The target was a polymerase beta nucleotidyltransferase domain-containing protein from Pseudomonadota.

Target sequence: MSEQQLALIHNILATWLPAHEVRLFGSRARGTSKPYSDLDLVIMGETPTTLTTMGQLHEAFANSDLPWRVDLVDWASTSPDFRAHIANHSVQLPTPKTL

Starting nanobody, numbered sequentially along the chain: QVQLQESGGGLVQAGGSLRLSCAASGNIFGLSNMGWYRQAPGKERELVASITVINITEYADSVKGRFTISRDNAKNTVYLQMNSLKPEDTAVYYCAAGPPIIRIGGPPREEDFDYWGQGTQVTVSS

Computed backbone of the complex, before any changes:
């Protein structure tokens, strides 16, 4: 993941999710990712993200030049088992040096 | 607990139409992504169509332009409208539900669905 790609991700998230922590999960969190691996993002917080916000995130990532598929998961909308899994198997999204 | 019940299958001639329905139990329907899968004899189960909680749809290339997935949250029901049916559409059709993962840039993965219906047979005669 390039510095420019990471900055683009943070700009999208800061625009639409200023009040939520977003974490990595999946292969990128486990350190088993390949160059083409999905970008798996989980939106943390006790309050579910609105459908309007999820649609705007979908549009922003779909219109981006990012080369991977992006999975967005709203942690507050998932099962207790998935929430527990994320708590134990997610990592902080890296911060770009220019932020 | 989520239970899924498919209906609307049957025998139809090529070129005809069918509408499949899948009723979901409880209030969690609006919190679930929904999908239709099919399995023909001797073949692996494949995605036909999916719809997310934000109404983003995906279709298999073989059904694009002929099939339409929709959802009615008031009735806790997902539909598959199948038009211009072909003999190769013959299969058992399964309804599936899973957590609200929004996947950008591709179709859902089969492992993203936790709940599955019993299936309904669709047979298209030539």
């Amino acid at each position: 993941m390039s510095e420019q790609q990471l900055a683009l991700i943070h700009n999208i998230l800061a625009t639409w999710l200023p009040a939520h922590e977003v974490r990595l999960f999946g292969s990128r969190a486990r350190g088993t990712s390949k160059p083409y691996s999905d970008l798996d993002l989980v939106i943390m917080g006790e309050t579910p993200t609105t459908l309007t916000t999820m649609g705007q995130l979908h549009e922003a990532f779909a219109n981006s030049d990012l080369p991977w598929r992006v999975d967005l998961v709203d942690w507050a909308s998932t099962s207790p088992d998935f929430r527990a899994h994320i708590a134990n198997h997610s990592v902080q999204l890296p911060t770009p040096k220019t932020l | 607990q989520v239970q899924l019940q498919e209906s609307g299958g049957g025998l139809v001639q090529a070129g005809g139409s069918l509408r499949l329905s899948c009723a979901a139990s409880g209030n969690i329907f609006g919190l679930s992504n929904m999908g239709w899968y099919r399995q023909a004899p001797g073949k692996e189960r494949e995605l036909v169509a999916s719809i997310t909680v934000i109404n983003i749809t995906e279709y298999a290339d073989s059904v694009k332009g002929r099939f339409t997935i929709s959802r009615d949250n008031a009735k806790n029901t997902v539909y598959l409208q199948m038009n211009s049916l072909k003999p190769e559409d013959t299969a058992v059709y399964y309804c599936a539900a899973g957590p609200p993962i929004i996947r950008i840039g591709g179709p859902p993965r089969e492992e993203d669905f936790d709940y599955w219906g019993q299936g309904t047979q669709v047979t298209v005669s030539s």

All structures and binding outcomes here are predictions, with no affinity measurements behind them.

Round 1 tried I54W+I102Q, which gave a poorer predicted binder than the starting nanobody. It put a bulky aromatic in CDR2 and a polar amide in CDR3. Neither design could be placed reliably on the target, so contacts could not explain the drop.

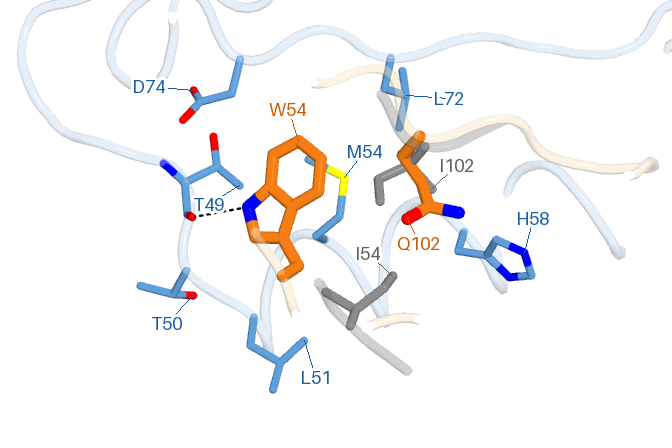
I54W+I102Q near target L51, M54, H58 and L72, with old side chains in gray, new ones in orange and target residues in blue. In every panel, a dashed line is a polar contact in that particular model; a bond that most other predictions lack is treated as absent in the text.

In round 2, R103T+D112R was expected to help greatly, and it became the baseline. CDR3 now had a defined position: T103 lay against target R69 and hydrogen-bonded to target D71, while R112 touched target F25 and formed salt bridges with target D40 and D71. Charge matching was a plausible reason, since the pair removed a positive charge beside an arginine and turned a negative charge positive beside the aspartates. Their separate shares were unknown.

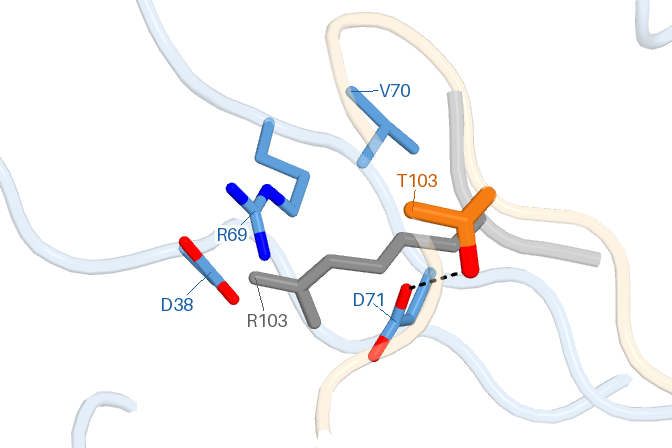
R103T beside target D38, R69, V70 and D71.

Round 3, F29V+I102P+I104F, was predicted to be strongly deleterious and left no dependable binding mode. In the baseline, I102 and I104 had paired through their backbones with target strand residues L72 and V70, resting their side chains on the helix around target H58. Proline lacks an amide hydrogen and may have broken that pairing, though the other substitutions could also have contributed.

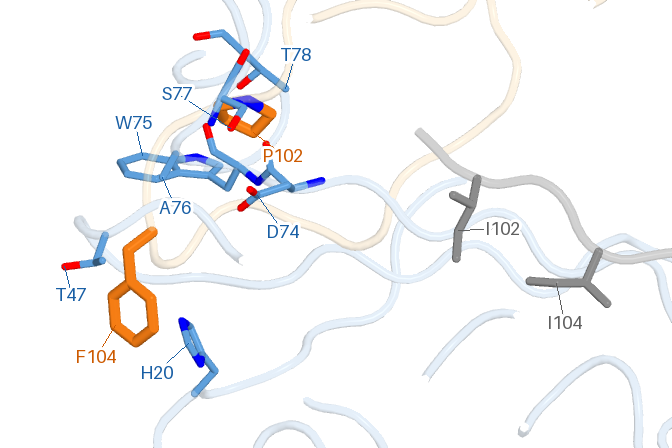
I104F and I102P, with the variant overlaid on the earlier pose, near target D74, W75 and S77.

G30F+I104L made a much poorer predicted binder in round 4, again without a reliable placement. Binder G30 in CDR1 had made no consistent contact, whereas I104 had nestled against target H58, F61, A62 and V70. Either the loss of glycine's flexibility or leucine's weaker strand preference could have been responsible.

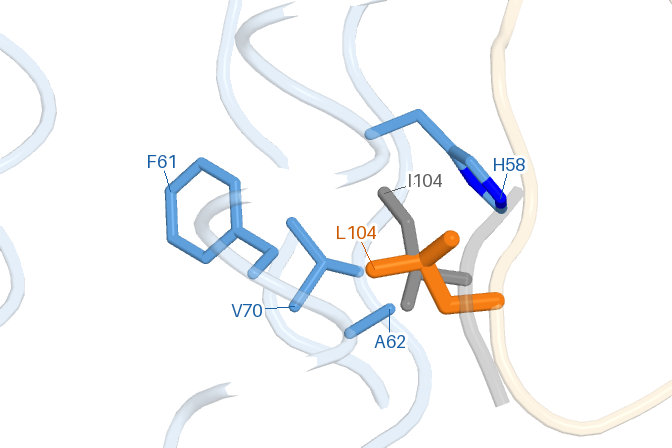
I104L among target H58, F61, A62 and V70.

Round 5 brought T103W+P107W, which was expected to hurt badly. Binder T103 had hydrogen-bonded to target D71, and the backbone of P107 to target R69. The variant had no convincing fit, perhaps because two indole rings crowded this polar patch.

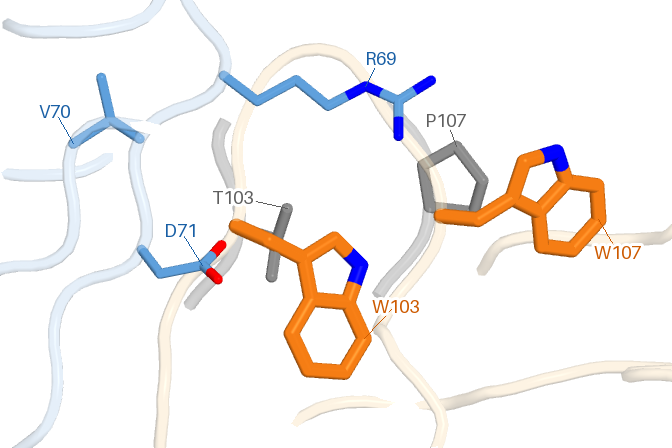
T103W+P107W next to target R69, V70 and D71.

For round 6, T103E+I104Y was predicted to be highly deleterious, and the complex became uncertain. Glutamate would have brought a negative charge to threonine's partner, target D71, and tyrosine may have been too large for the space by target F61 and V70.

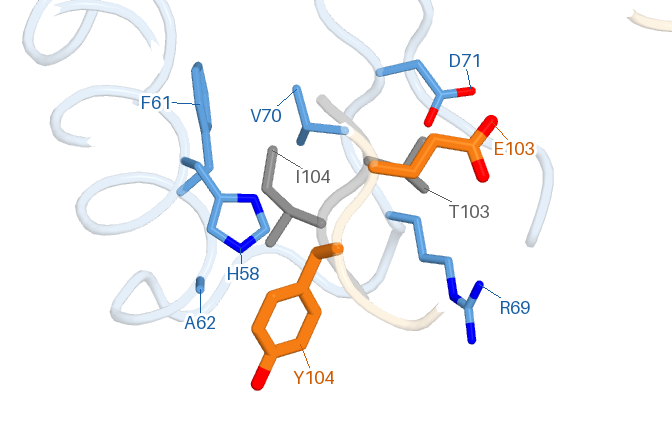
T103E+I104Y with target H58, F61, R69 and D71.

F29S+I104A, in round 7, was predicted to be roughly neutral and was not kept. Binder position 29 had no stable contact either way. A104 gave up side-chain packing with target H58 and V70 but still met F61 and A62 and retained the backbone bond to V70. Binder R109 also came close to the like-charged target R69. At this stage, backbone pairing may have mattered more than a full-sized side chain at 104.

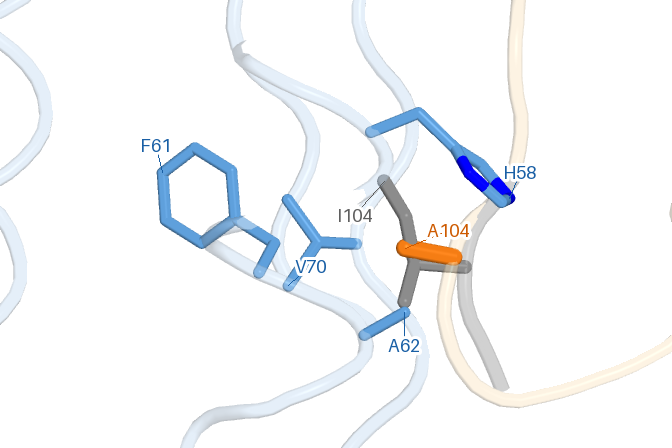
I104A facing target H58, F61, A62 and V70.

Round 8 combined F29L+I54V+I102V and yielded a poorer predicted binder. Position 29 still made no steady contact. Binder V54 lost target L51 and H58, kept M54 and picked up G55. V102 held its backbone bond but no longer packed against target L57 or L72. The shorter side chains probably covered the hydrophobic surface less well, despite a new contact between binder P99 and target T78.

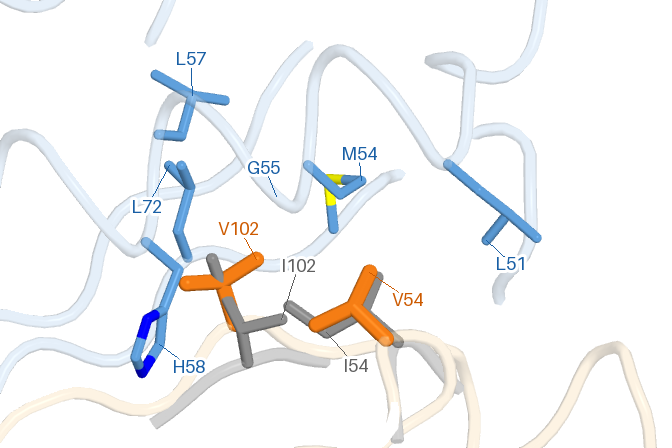
I54V and I102V near target L51, M54, H58 and L72.

In round 9, G105Y+R109V+R112Q was expected to hurt severely. Binder G105 had only grazed target R69, but R109 had formed a salt bridge with target D38, as R112 had with target D40 and D71. No reliable complex remained. Losing both charges was a likely cause, although tyrosine's bulk could not be excluded.

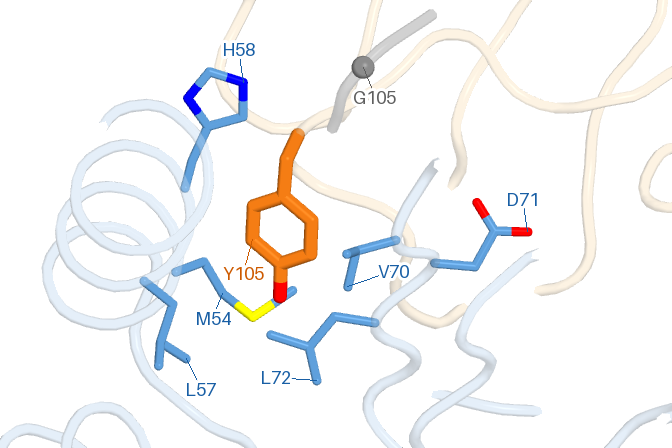
G105Y, with the variant superposed on the earlier pose, near target H58, V70 and L72.

Round 10, V53I+P100N+G105V, produced a far better predicted binder and replaced the baseline. Where glycine had offered little, V105 packed against target F61, A62 and V70 and made a backbone hydrogen bond to V70. N100 traded proline's contact with target S77 for T78 and F82, while I53 made less contact with target L51 than valine had.

Other binder residues adjusted: F29 reached target S77 and T78, I101 reached target F25, and I104 now covered target L57, H58 and L72, where I102 had packed before. A strand-favoring valine on a hydrophobic patch was an attractive explanation, but none of the three substitutions was tested alone.

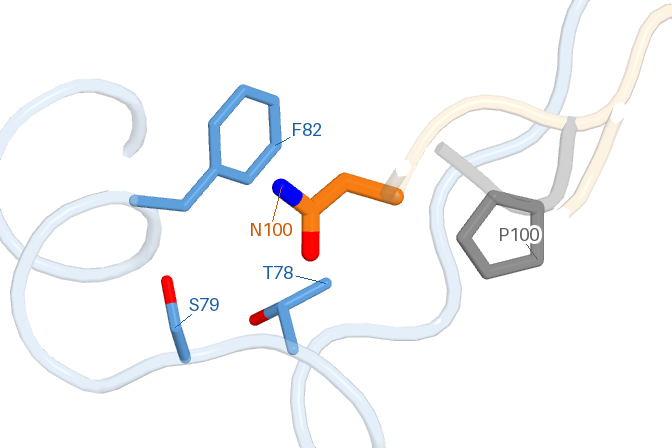
P100N by target T78, S79 and F82, with the old binder overlaid on the new pose.

N100L+I104Q+V105Y was predicted to be strongly deleterious in round 11. The binder shifted, and L100 left target T78 and F82 for backbone bonds with D74 and S77. Q104 still bonded to the target backbone but lost target L57, H58 and L72, Y105 merely brushed target R69, and F29 came off the target's S77–S79 loop. The new hydrogen bonds apparently did not repay the lost packing.

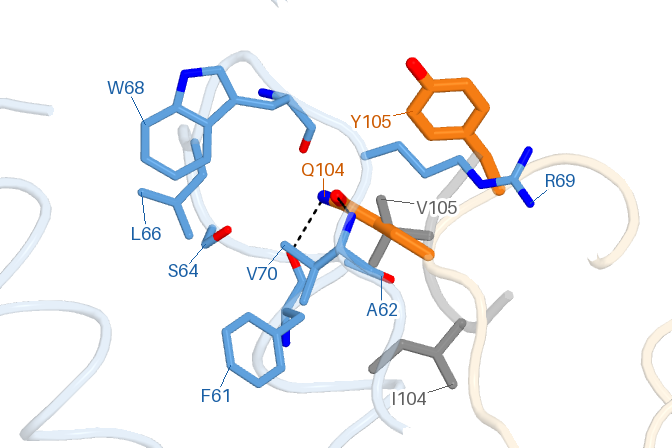
I104Q and V105Y around target F61, A62, R69 and V70.

Round 12 tested I101V+T103L, a much poorer predicted binder. I101 had contacted target F25, D71, V73 and F82, whereas valine only skimmed D71 and L72. L103 abandoned target R69 and D71 for L57, H58 and L72, making the backbone bond to L72 that binder I102 had made in the baseline. F29 again lost its contacts. This suggested that CDR3 had slipped along the target strand, perhaps to bury the leucine.

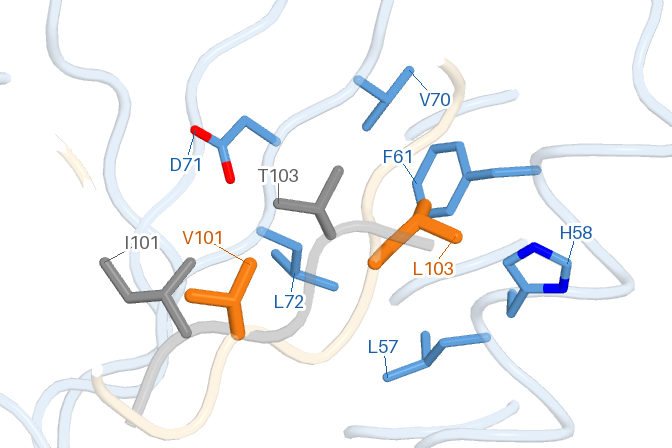
I101V+T103L near target L57, H58, D71 and L72, with the old binder placed on the new pose.

With I54F+N100F+V105H, round 13 was expected to hurt greatly. F54 kept target L51 and exchanged M54 for G55 and H58. F100 moved from target T78 and F82 to a broad patch including L51, M54 and D74. H105 bonded to the backbone of target W68 in place of valine's packing and strand pairing, and binder I101 lost target F25. The extensive new contacts seemed a poor replacement for those displaced.

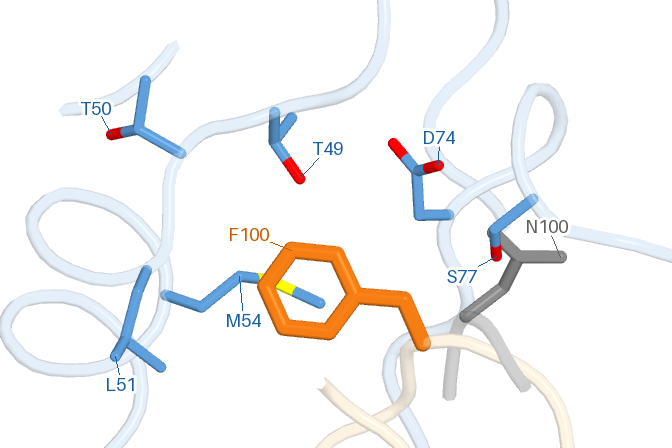
N100F near target T49, L51, M54 and D74, with the old binder superposed on the new pose.

In round 14, N100I+V105G+R112D was predicted to be highly deleterious. The binder moved, putting I100 on target D71 and V73, while G105 lost the hydrophobic patch. D112 found a salt bridge with target R69 but sat near the like-charged D71 and gave up arginine's bridges. Two of these substitutions restored starting residues, so the result was consistent with roles for V105 and R112 without separating them.

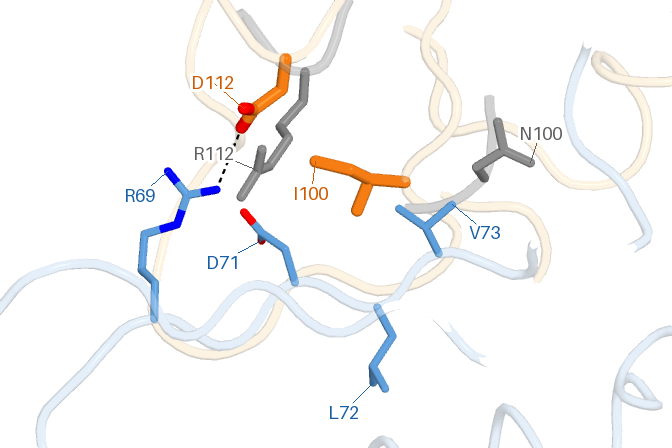
N100I and R112D by target R69, D71 and V73, with the old binder laid over the new pose.

T103L+R112S gave a far poorer predicted binder in round 15. L103 again moved to target L57, H58 and L72, and S112 hardly reached target R69 and D71, with no charge to form salt bridges. Binder I101 lost target F25, V73 and F82. The same slip in both T103L variants suggested that threonine's bond to target D71 helped hold the loop in register.

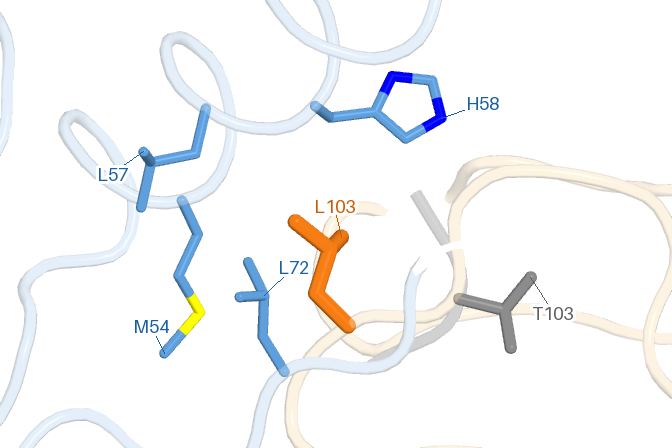
T103L beside target M54, L57, H58 and L72, with the old binder aligned to the new pose.

Round 16, I54S+I104R+P108Y, was expected to hurt substantially and gave no trustworthy placement. Binder I54 had covered target L51 and M54, and I104 had lain against target L57, H58, V70 and L72, while P108 had scarcely met target R69. Serine and arginine probably suited those largely nonpolar surfaces poorly.

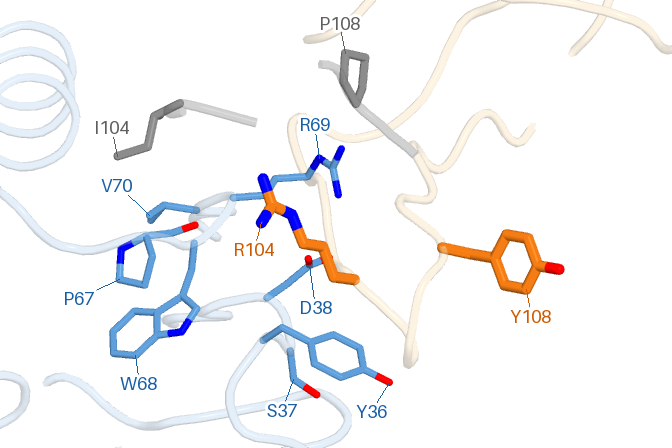
I104R and P108Y, with the variant laid over the earlier pose, near target D38, W68 and R69.

N100P+T103K+P107A was predicted to be strongly deleterious in round 17, with no well-defined complex. It altered the binder residues that had met target T78 and F82, D71, and R69, respectively. Lysine might have been repelled by target R69, and adding one proline while removing another could have reshaped CDR3.

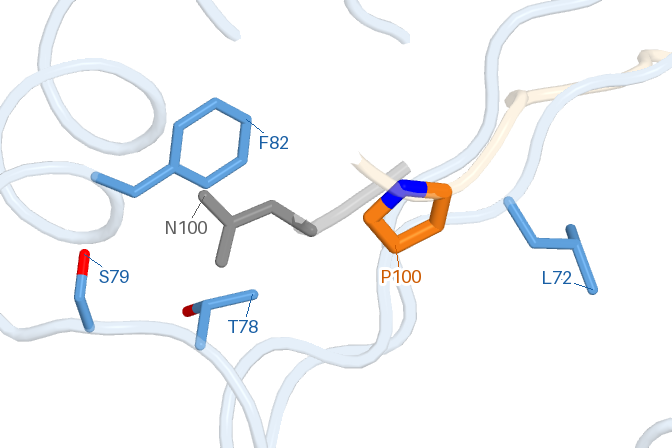
N100P, with the variant aligned to the earlier pose, near target L72, T78, S79 and F82.

The best design overall came from round 10. It carried V53I+P100N+R103T+G105V+D112R and was a far better predicted binder than the start, with a confidently modelled interface.

Final sequence: QVQLQESGGGLVQAGGSLRLSCAASGNIFGLSNMGWYRQAPGKERELVASITIINITEYADSVKGRFTISRDNAKNTVYLQMNSLKPEDTAVYYCAAGPNIITIVGPPREERFDYWGQGTQVTVSS

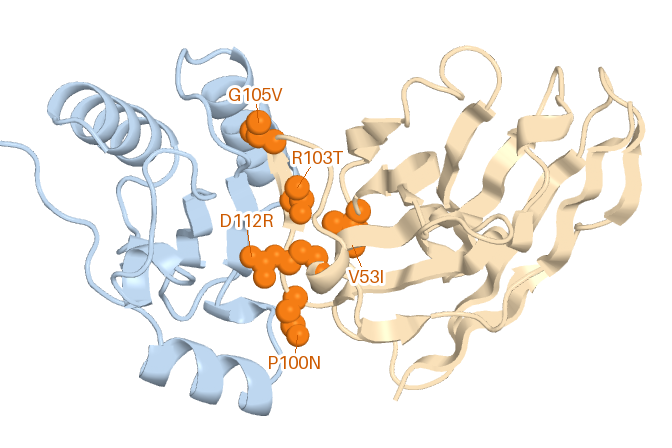
The final complex, with the target in pale blue, the binder in pale orange and side chains that differ from the start as orange spheres.

Against this target, the predictions favored a CDR3 that paired with the target strand, through the backbone of binder I102 to target L72 and those of I104 and V105 to target V70. Branched aliphatic side chains suited this stretch, with I101 against target F25, V73 and F82, and I102, I104 and V105 along the target helix from M54 to A62. Between them, a small polar T103 bonded to target D71. Arginines at binder 109 and 112 matched target D38, D40 and D71. Around the edges, hydrophobic I54 and I56 covered target L51, M54 and H58, while F29 and N100 met the target's S77–F82 region.

The changes to avoid, all judged in combinations, were bulky, hydrophobic or charged residues at binder 103, rings or long polar side chains at 104 and 105, shorter side chains at 54, 101 and 102, proline at 100 or 102, and loss of the positive charge at 112.